A binder for this site has to cover a strip of greasy and aromatic side chains along a helix, accommodate the glutamates and lysines that flank it, and fit a neighbouring patch partly made of loops. The target is the RsbT co-antagonist protein RsbRD N-terminal domain-containing protein from Geoglobus ahangari.

Target sequence: MKEIIEEWVDNLLSNYPIRVVEVDEYIRECAGKIVKAILDRYNGRDLNTDEFENAVDDLMRYIASGQESPREAMQKLLALKEIFIKREFDFAKIDKIFNEFLCVAFEYYVLCKSHIYELRIKEIKNENEMLRKIMEYAEKYYRDKER

Starting minibinder, 94 residues: GVQDALGYAKILIQFLQMLLKRLARKKTFAIFHGYDQEEIDEIDEIAKQIRKLKRKLKAVKADITDDLTEDEVQRKGETLYRYSRKVMALREKA

Modelled complex:
């Protein structure tokens, strides 16, 4: 389990030139909970659904807030699938588990991205209102002949 | 009048405050995603320039009082207009 987590964390953070300690710990915690949940499902054990989905949500908030495209974000999730396959886990079981995992992850990713875009739209509207007022004032005080 | 010039100074100061909030979020984001120090330093430099311009605008605003003549108010407004050009340049950088 620990080796799978470490390999996946290195992939998740591979595009960042600086590994911030607090971020590394945050991502490692999320990855650990996700890998544990996948292993529990693979071995037929009960899993803590709330803990799993909270970890996915936390990870998706980090990924959705970054500069990576949706394609790159999903590729990082699929990298975990490849890590399991390389370690000789049964492909049919892993494939089925990852179909479920990717659906959950995608839902949280879209919710996070939608929230980010809503905030950006609100900011743009506020900025445009301020710019309109600034331009109205500028017409009162513009002096072209003051060269 | 005086109230128009005060309104102009106020909206310019508020706009710079908005740009500073935007840059603070960009800096937190850059740190959180492990961007290099050069990008963080660029954000800090732009914020420094914005704070400097905000201080200048506050000084002009403080000089806009009810005892100014109409010509004096017009001159203050023209100074604010010149500063507004600098505000727009900093917006492009932000």
């Amino acid at each position: 389990m620990k080796e799978i987590i470490e390999e996946w964390v290195d992939n998740l953070l591979s595009n960042y030139p600086i590994r911030v300690v607090e971020v590394d710990e945050y991502i490692r915690e999320c990855a650990g909970k996700i890998v544990k949940a996948i292993l529990d499902r693979y071995n037929g054990r009960d899993l803590n659904t709330d803990e799993f989905e909270n970890a996915v949500d936390d990870l998706m908030r980090y990924i959705a807030s970054g500069q990576e495209s949706p394609r790159e974000a999903m590729q990082k999730l699929l990298a975990l699938k490849e890590i399991f396959i390389k370690r000789e886990f049964d492909f049919a079981k892993i494939d089925k588990i990852f179909n479920e995992f990717l659906c959950v992850a995608f839902e949280y990713y879209v919710l996070c991205k939608s929230h980010i875009y809503e905030l950006r739209i609100k900011e743009i509207k506020n900025e445009n209102e301020m710019l309109r007022k600034i331009m109205e004032y500028a017409e009162k005080y513009y002096r072209d002949k003051e060269r | 009048g005086v109230q128009d010039a005060l309104g102009y100074a106020k909206i310019l100061i508020q706009f710079l405050q908005m740009l500073l909030k935007r840059l603070a979020r960009k800096k937190t984001f850059a740190i959180f995603h492990g961007y290099d120090q050069e990008e963080i330093d660029e954000i800090d430099e732009i914020a420094k320039q914005i704070r400097k311009l905000k201080r200048k605008l506050k000084a002009v605003k403080a000089d806009i009082t009810d005892d100014l003549t109409e010509d004096e108010v017009q001159r203050k407004g023209e100074t604010l207009y010149r500063y507004s050009r600098k505000v727009m340049a900093l917006r492009e950088k932000a």

All structures here are predicted, and every outcome is computed from the interface rather than measured. Replacements are made in the binder, always on the best design so far, the template. Residue numbers above 94 belong to the target.

Our model suggests that M18->F with F29->L enhances recognition of the target, and this design becomes the template. On binder helix 1, M18 lies against target E127 and M130; the phenyl ring keeps both and reaches E123. Meanwhile L29 gives up the packing of F29 on target S65, G66 and Q67, only grazing S65. The broader surface at 18 is the likelier source of the gain, though the pair cannot be separated.

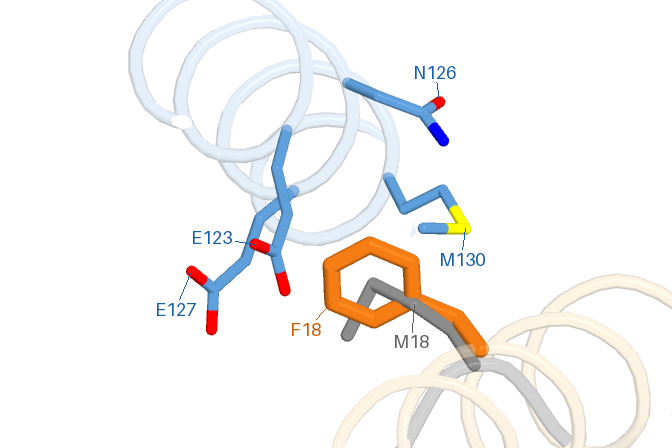
M18->F beside target E123, N126, E127 and M130, with the old side chain gray, the new one orange and target residues blue. The close-ups each come from a single predicted structure, whose polar contacts are dashed; a bond that most other predictions lack is treated as absent in the text.

For I11->S with E78->Q, we'd expect binding on par with the template, which stays. I11 spans target M130, K133, I134 and Y137, whereas serine reaches only Y137. Position 78, on helix 3, is marginal with either side chain. Binder Y35 picks up target Y16, but the contacts don't really explain why losing so much packing costs nothing.

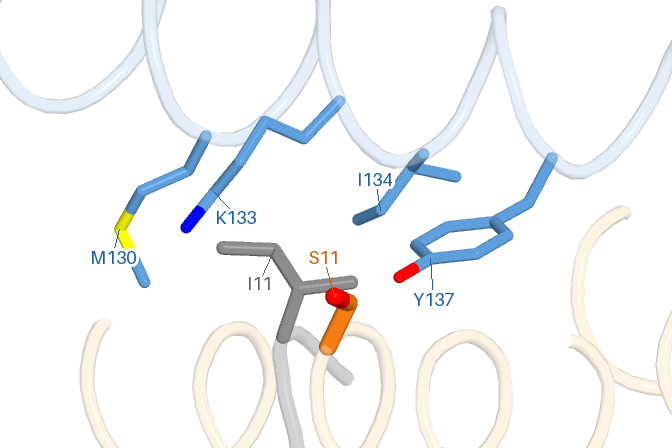
I11->S with target M130, K133, I134 and Y137.

When G7->N and L12->Y are modelled, the complex is destabilized, so neither is kept. N7 finds no lasting partner, and Y12 rests on target I134 as leucine does. Nearby, binder Y8 loses Y141 and M88 loses I134, although Y81 gains contacts with Y141 and Y142. Added bulk on helix 1 may be shifting its neighbours.

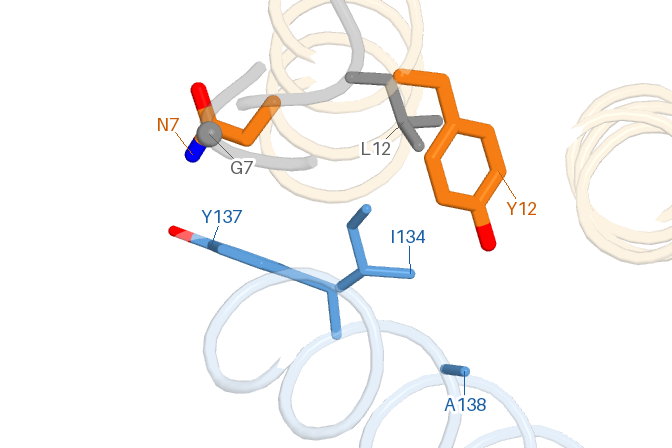
L12->Y and G7->N with target I134, Y137 and A138.

Between the template and the design with D36->N and M88->I, neither is predicted to bind better, and the template stands. Loop residue 36 skims target P17 and I18 whether charged or neutral. M88 reaches from helix 3 to target L131 and I134, while the shorter, branched isoleucine only brushes L131, which binder R91 also releases. That packing appears dispensable here.

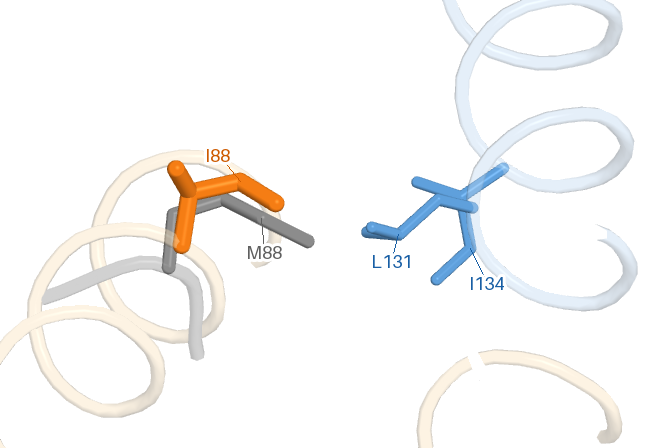
M88->I with target L131 and I134.

The computed effect of F15->I with Y81->F is reduced engagement, and both are dropped. F15 sits centrally, across target E127, M130, L131 and I134; isoleucine holds the hydrophobic partners but loses E127. F81 preserves the tyrosine's packing on A138 and Y142. I suspect the lost ring at 15, though the missing hydroxyl at 81 could contribute.

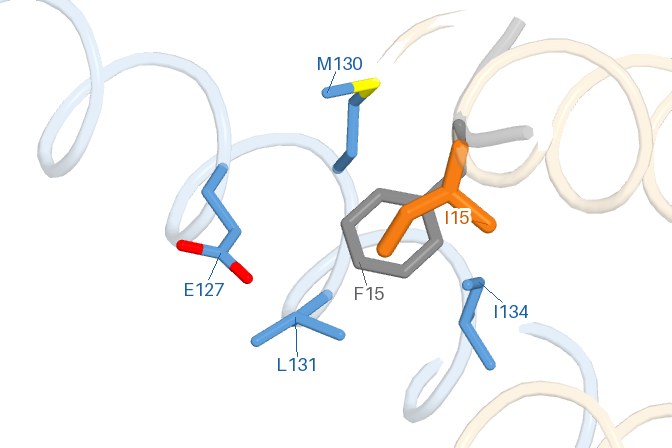
F15->I with target E127, M130, L131 and I134.

The model suggests that L12->A with R91->K greatly hinders recognition, so the template is unchanged. Alanine scarcely reaches target I134. Lysine still lies on L131 but lacks the salt bridge that arginine's longer, forked side chain makes with E127. Elsewhere, binder Y8 loses Y141, I11 loses Y137, and R22 loses a salt bridge to E123. Either replacement, or both, could be loosening the whole strip.

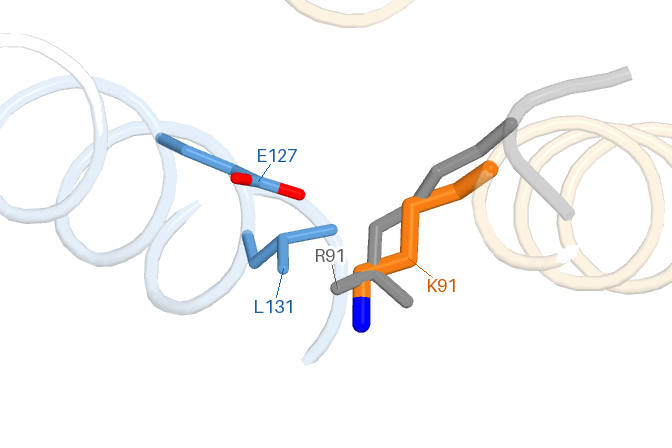
R91->K with target E127 and L131.

With Y8->F and F32->L, expected binding matches the template's, and neither is carried forward. F8 retains target Y137 and Y141 and adds A138, suggesting that the ring matters more than the hydroxyl. At the far end of helix 1, L32 trades aromatic packing on target V23 and Y62 for a backbone hydrogen bond to Y62.

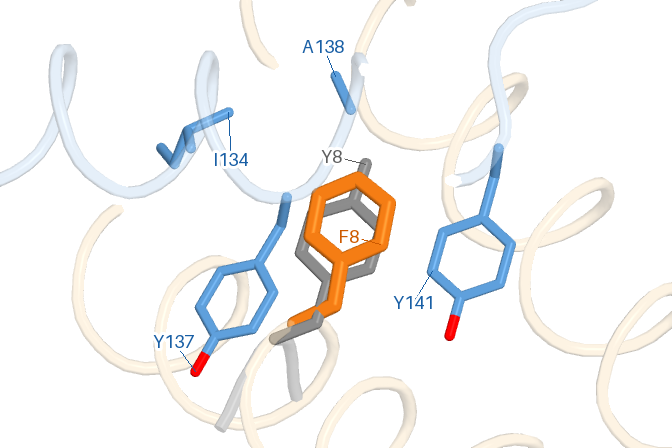
Y8->F with target I134, Y137, A138 and Y141.

Modelling R25->E with Q74->S leaves the stability of the complex about the same, and the template stays. The charge reversal turns a salt bridge with target E123 into a close approach of two acids, and serine largely withdraws from Y141, where glutamine packs. Both lie toward the ends of the strip, where solvent may soften such changes.

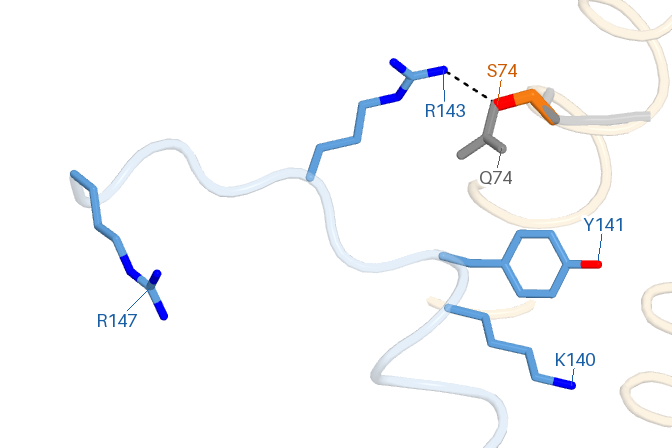
Q74->S with target K140, Y141, R143 and R147.

Comparing R22->Y plus D36->S with the template, the prediction favours neither, so we keep the template. R22 pairs with target E123 and E127, whereas tyrosine merely grazes E123. S36 stays as loosely associated with target P17 and I18 as aspartate. Binder R25 and R91 engage the same glutamates, which may make R22 redundant.

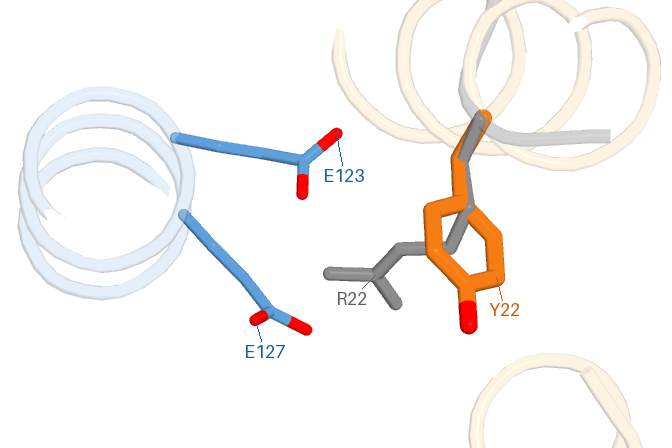
R22->Y with target E123 and E127.

The predicted effect of L12->F with Y35->L is weaker engagement, and the pair is discarded. F12 adds target Y137 to I134, but binder I11 loses M130 and I134, and Y8 loses Y141, even as helix 3 makes new contacts with those two tyrosines. In the binder loop, L35 forfeits both packing and a hydrogen bond with target Q67. Crowding at 12 is plausible, but so is a cost in the loop.

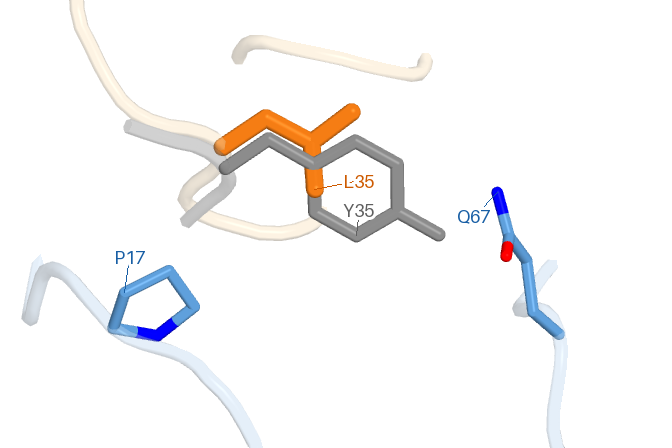
Y35->L with target P17 and Q67.

Our model suggests that Q74->M with E78->D does not affect recognition, and neither is adopted. Methionine leans on target Y141 just as glutamine does. Aspartate exchanges a glancing contact with Y141 for a salt bridge to K145, which probably earns little at the rim, where water competes for both charges.

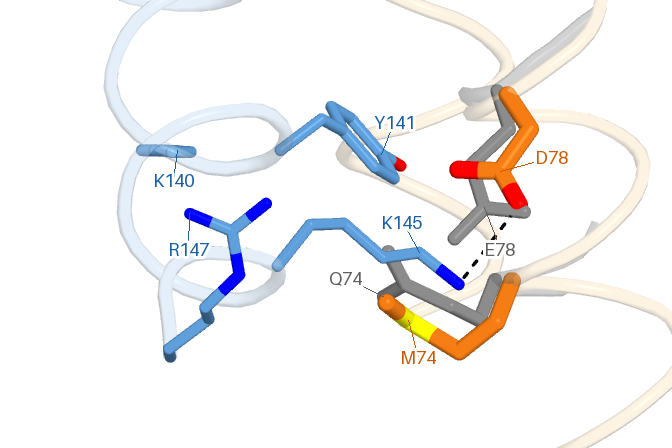
E78->D and Q74->M with target K140, Y141, K145 and R147.

For F32->E with I40->V, we'd expect stronger binding, and this design becomes the template. E32 still packs against target V23, but a backbone hydrogen bond to target Y62 takes the place of ring packing there. Residue 40, on helix 2, has no persistent target contact before or after, and binder G34 loses its backbone hydrogen bond with target I18. These contacts don't explain the gain; an adjustment within the binder is possible.

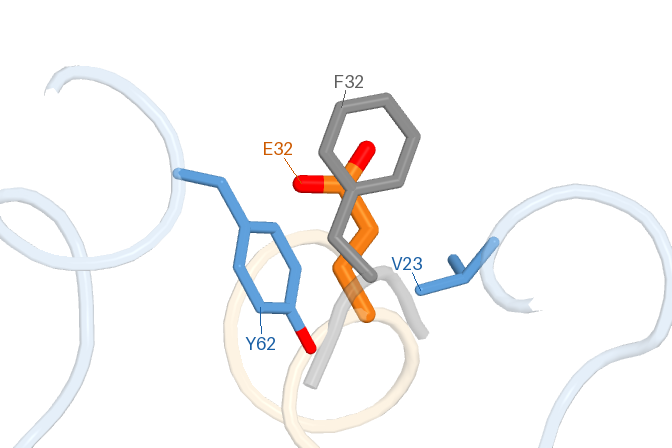
F32->E with target V23 and Y62.

When Q14->Y and G34->W are modelled, the complex is severely destabilized, and both are rejected. In the template, Q14 lightly touches target M130, and G34 lies by target Y16, P17 and I18. The new design cannot be placed reliably, so there are no contacts to interpret. Tryptophan may not fit the space or backbone turn that glycine allows, but Y14 may share the blame.

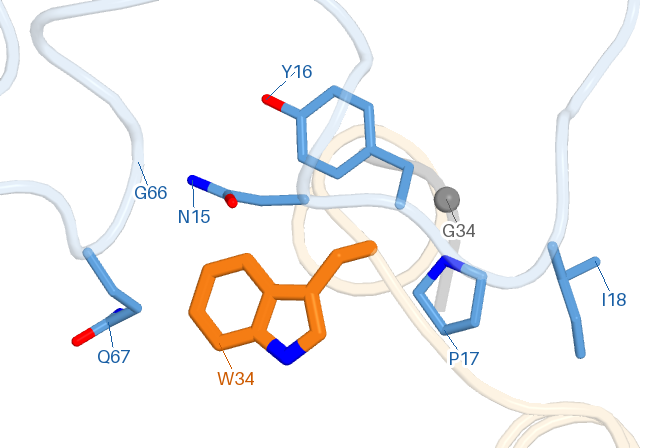
G34->W with target N15, Y16, P17, I18, G66 and Q67.

Of the template and the design with Q14->E and S84->L, neither is the better predicted binder, so the template holds. Position 14 remains at the fringe of target M130. Leucine at 84 reaches I134 and M135, where serine has no regular partner, but binder M88 shifts from I134 to M135 and Y35 leaves target Q67 for I18. Packing seems to be redistributed more than increased.

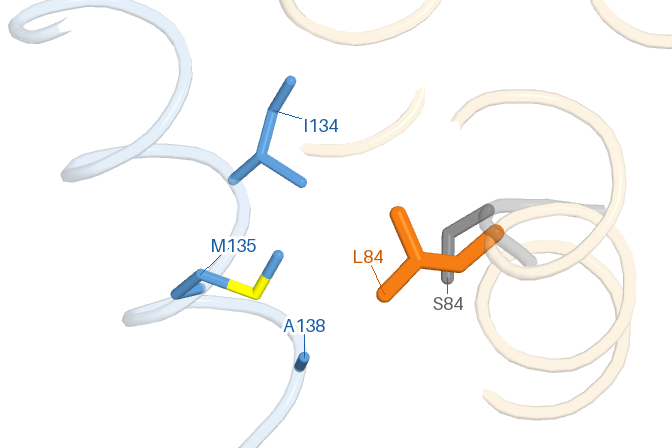
S84->L with target I134, M135 and A138.

With Q74->N and E78->Y, computed engagement is comparable to the template's, and neither is retained. The shorter amide slips back from target Y141. E78, which in this template packs and forms a salt bridge with R143, gives way to a ring lying on K145, and binder Y35 again moves from target Q67 to I18. This end of helix 3 looks permissive.

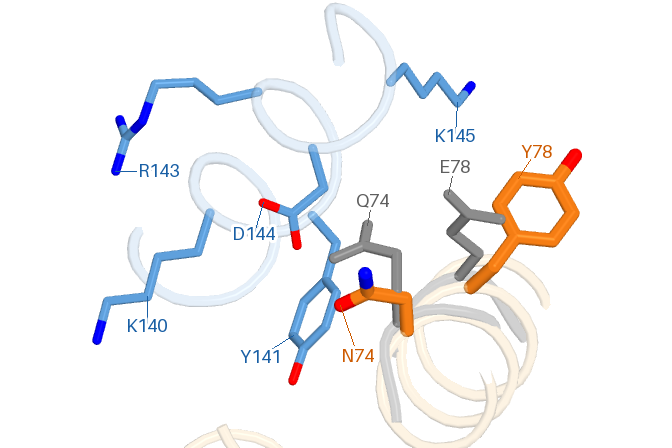
E78->Y and Q74->N with target K140, Y141, R143, D144 and K145.

The model suggests that Y8->F with E32->R leaves recognition essentially unchanged, so the template stays. F8 again adds target A138 to Y137 and Y141. R32 packs on target V23 and Y62 and keeps the backbone hydrogen bond. Since the opposite charge serves about as well, negative charge at 32 is unlikely to explain the earlier gain, and L32 makes the same hydrogen bond in a design that brings no benefit.

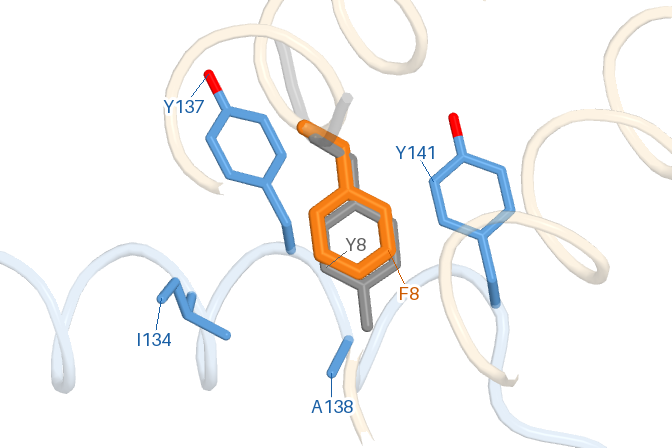
Y8->F with target I134, Y137, A138 and Y141.

The best design overall carries M18->F, F29->L, F32->E and I40->V. It is predicted to bind far better than the starting design, with a confidently modelled interface.

Final sequence: GVQDALGYAKILIQFLQFLLKRLARKKTLAIEHGYDQEEVDEIDEIAKQIRKLKRKLKAVKADITDDLTEDEVQRKGETLYRYSRKVMALREKA

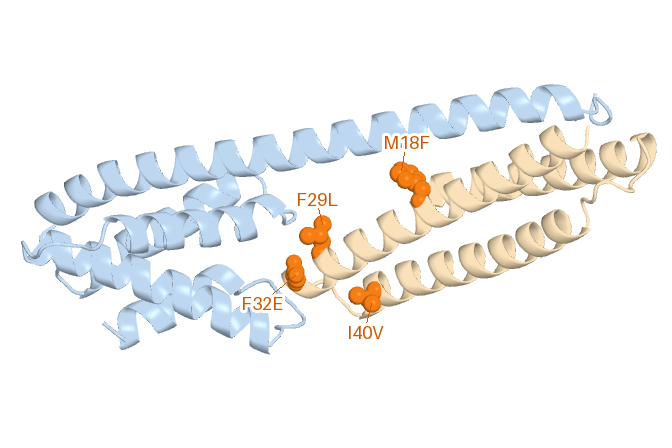
The whole final complex, with the target pale blue, the binder pale orange and side chains that differ from the start as orange spheres.

The predictions favour a well-fitted hydrophobic face on helix 1, running along the target helix from E123 to Y141, though every assignment is an inference from paired replacements. That face has a tyrosine or phenylalanine at 8, leucine at 12 against target I134, and phenylalanines at 15 and 18 over E127 and M130. From helix 3, the favoured designs keep Y81 on A138 and Y142, and arginine at 91 paired with E127. Beside target V23 and Y62, position 32 accepts a long side chain of either charge, at least with valine at 40.

The predictions argue against shrinking or enlarging L12, removing the ring at 15, or swapping R91 for lysine, and they favour leaving glycine at 34 and tyrosine at 35. Positions 11, 22, 25, 36, 74, 78, 84 and 88 tolerate the replacements tried, and making or breaking a salt bridge at the rim does little to predicted binding.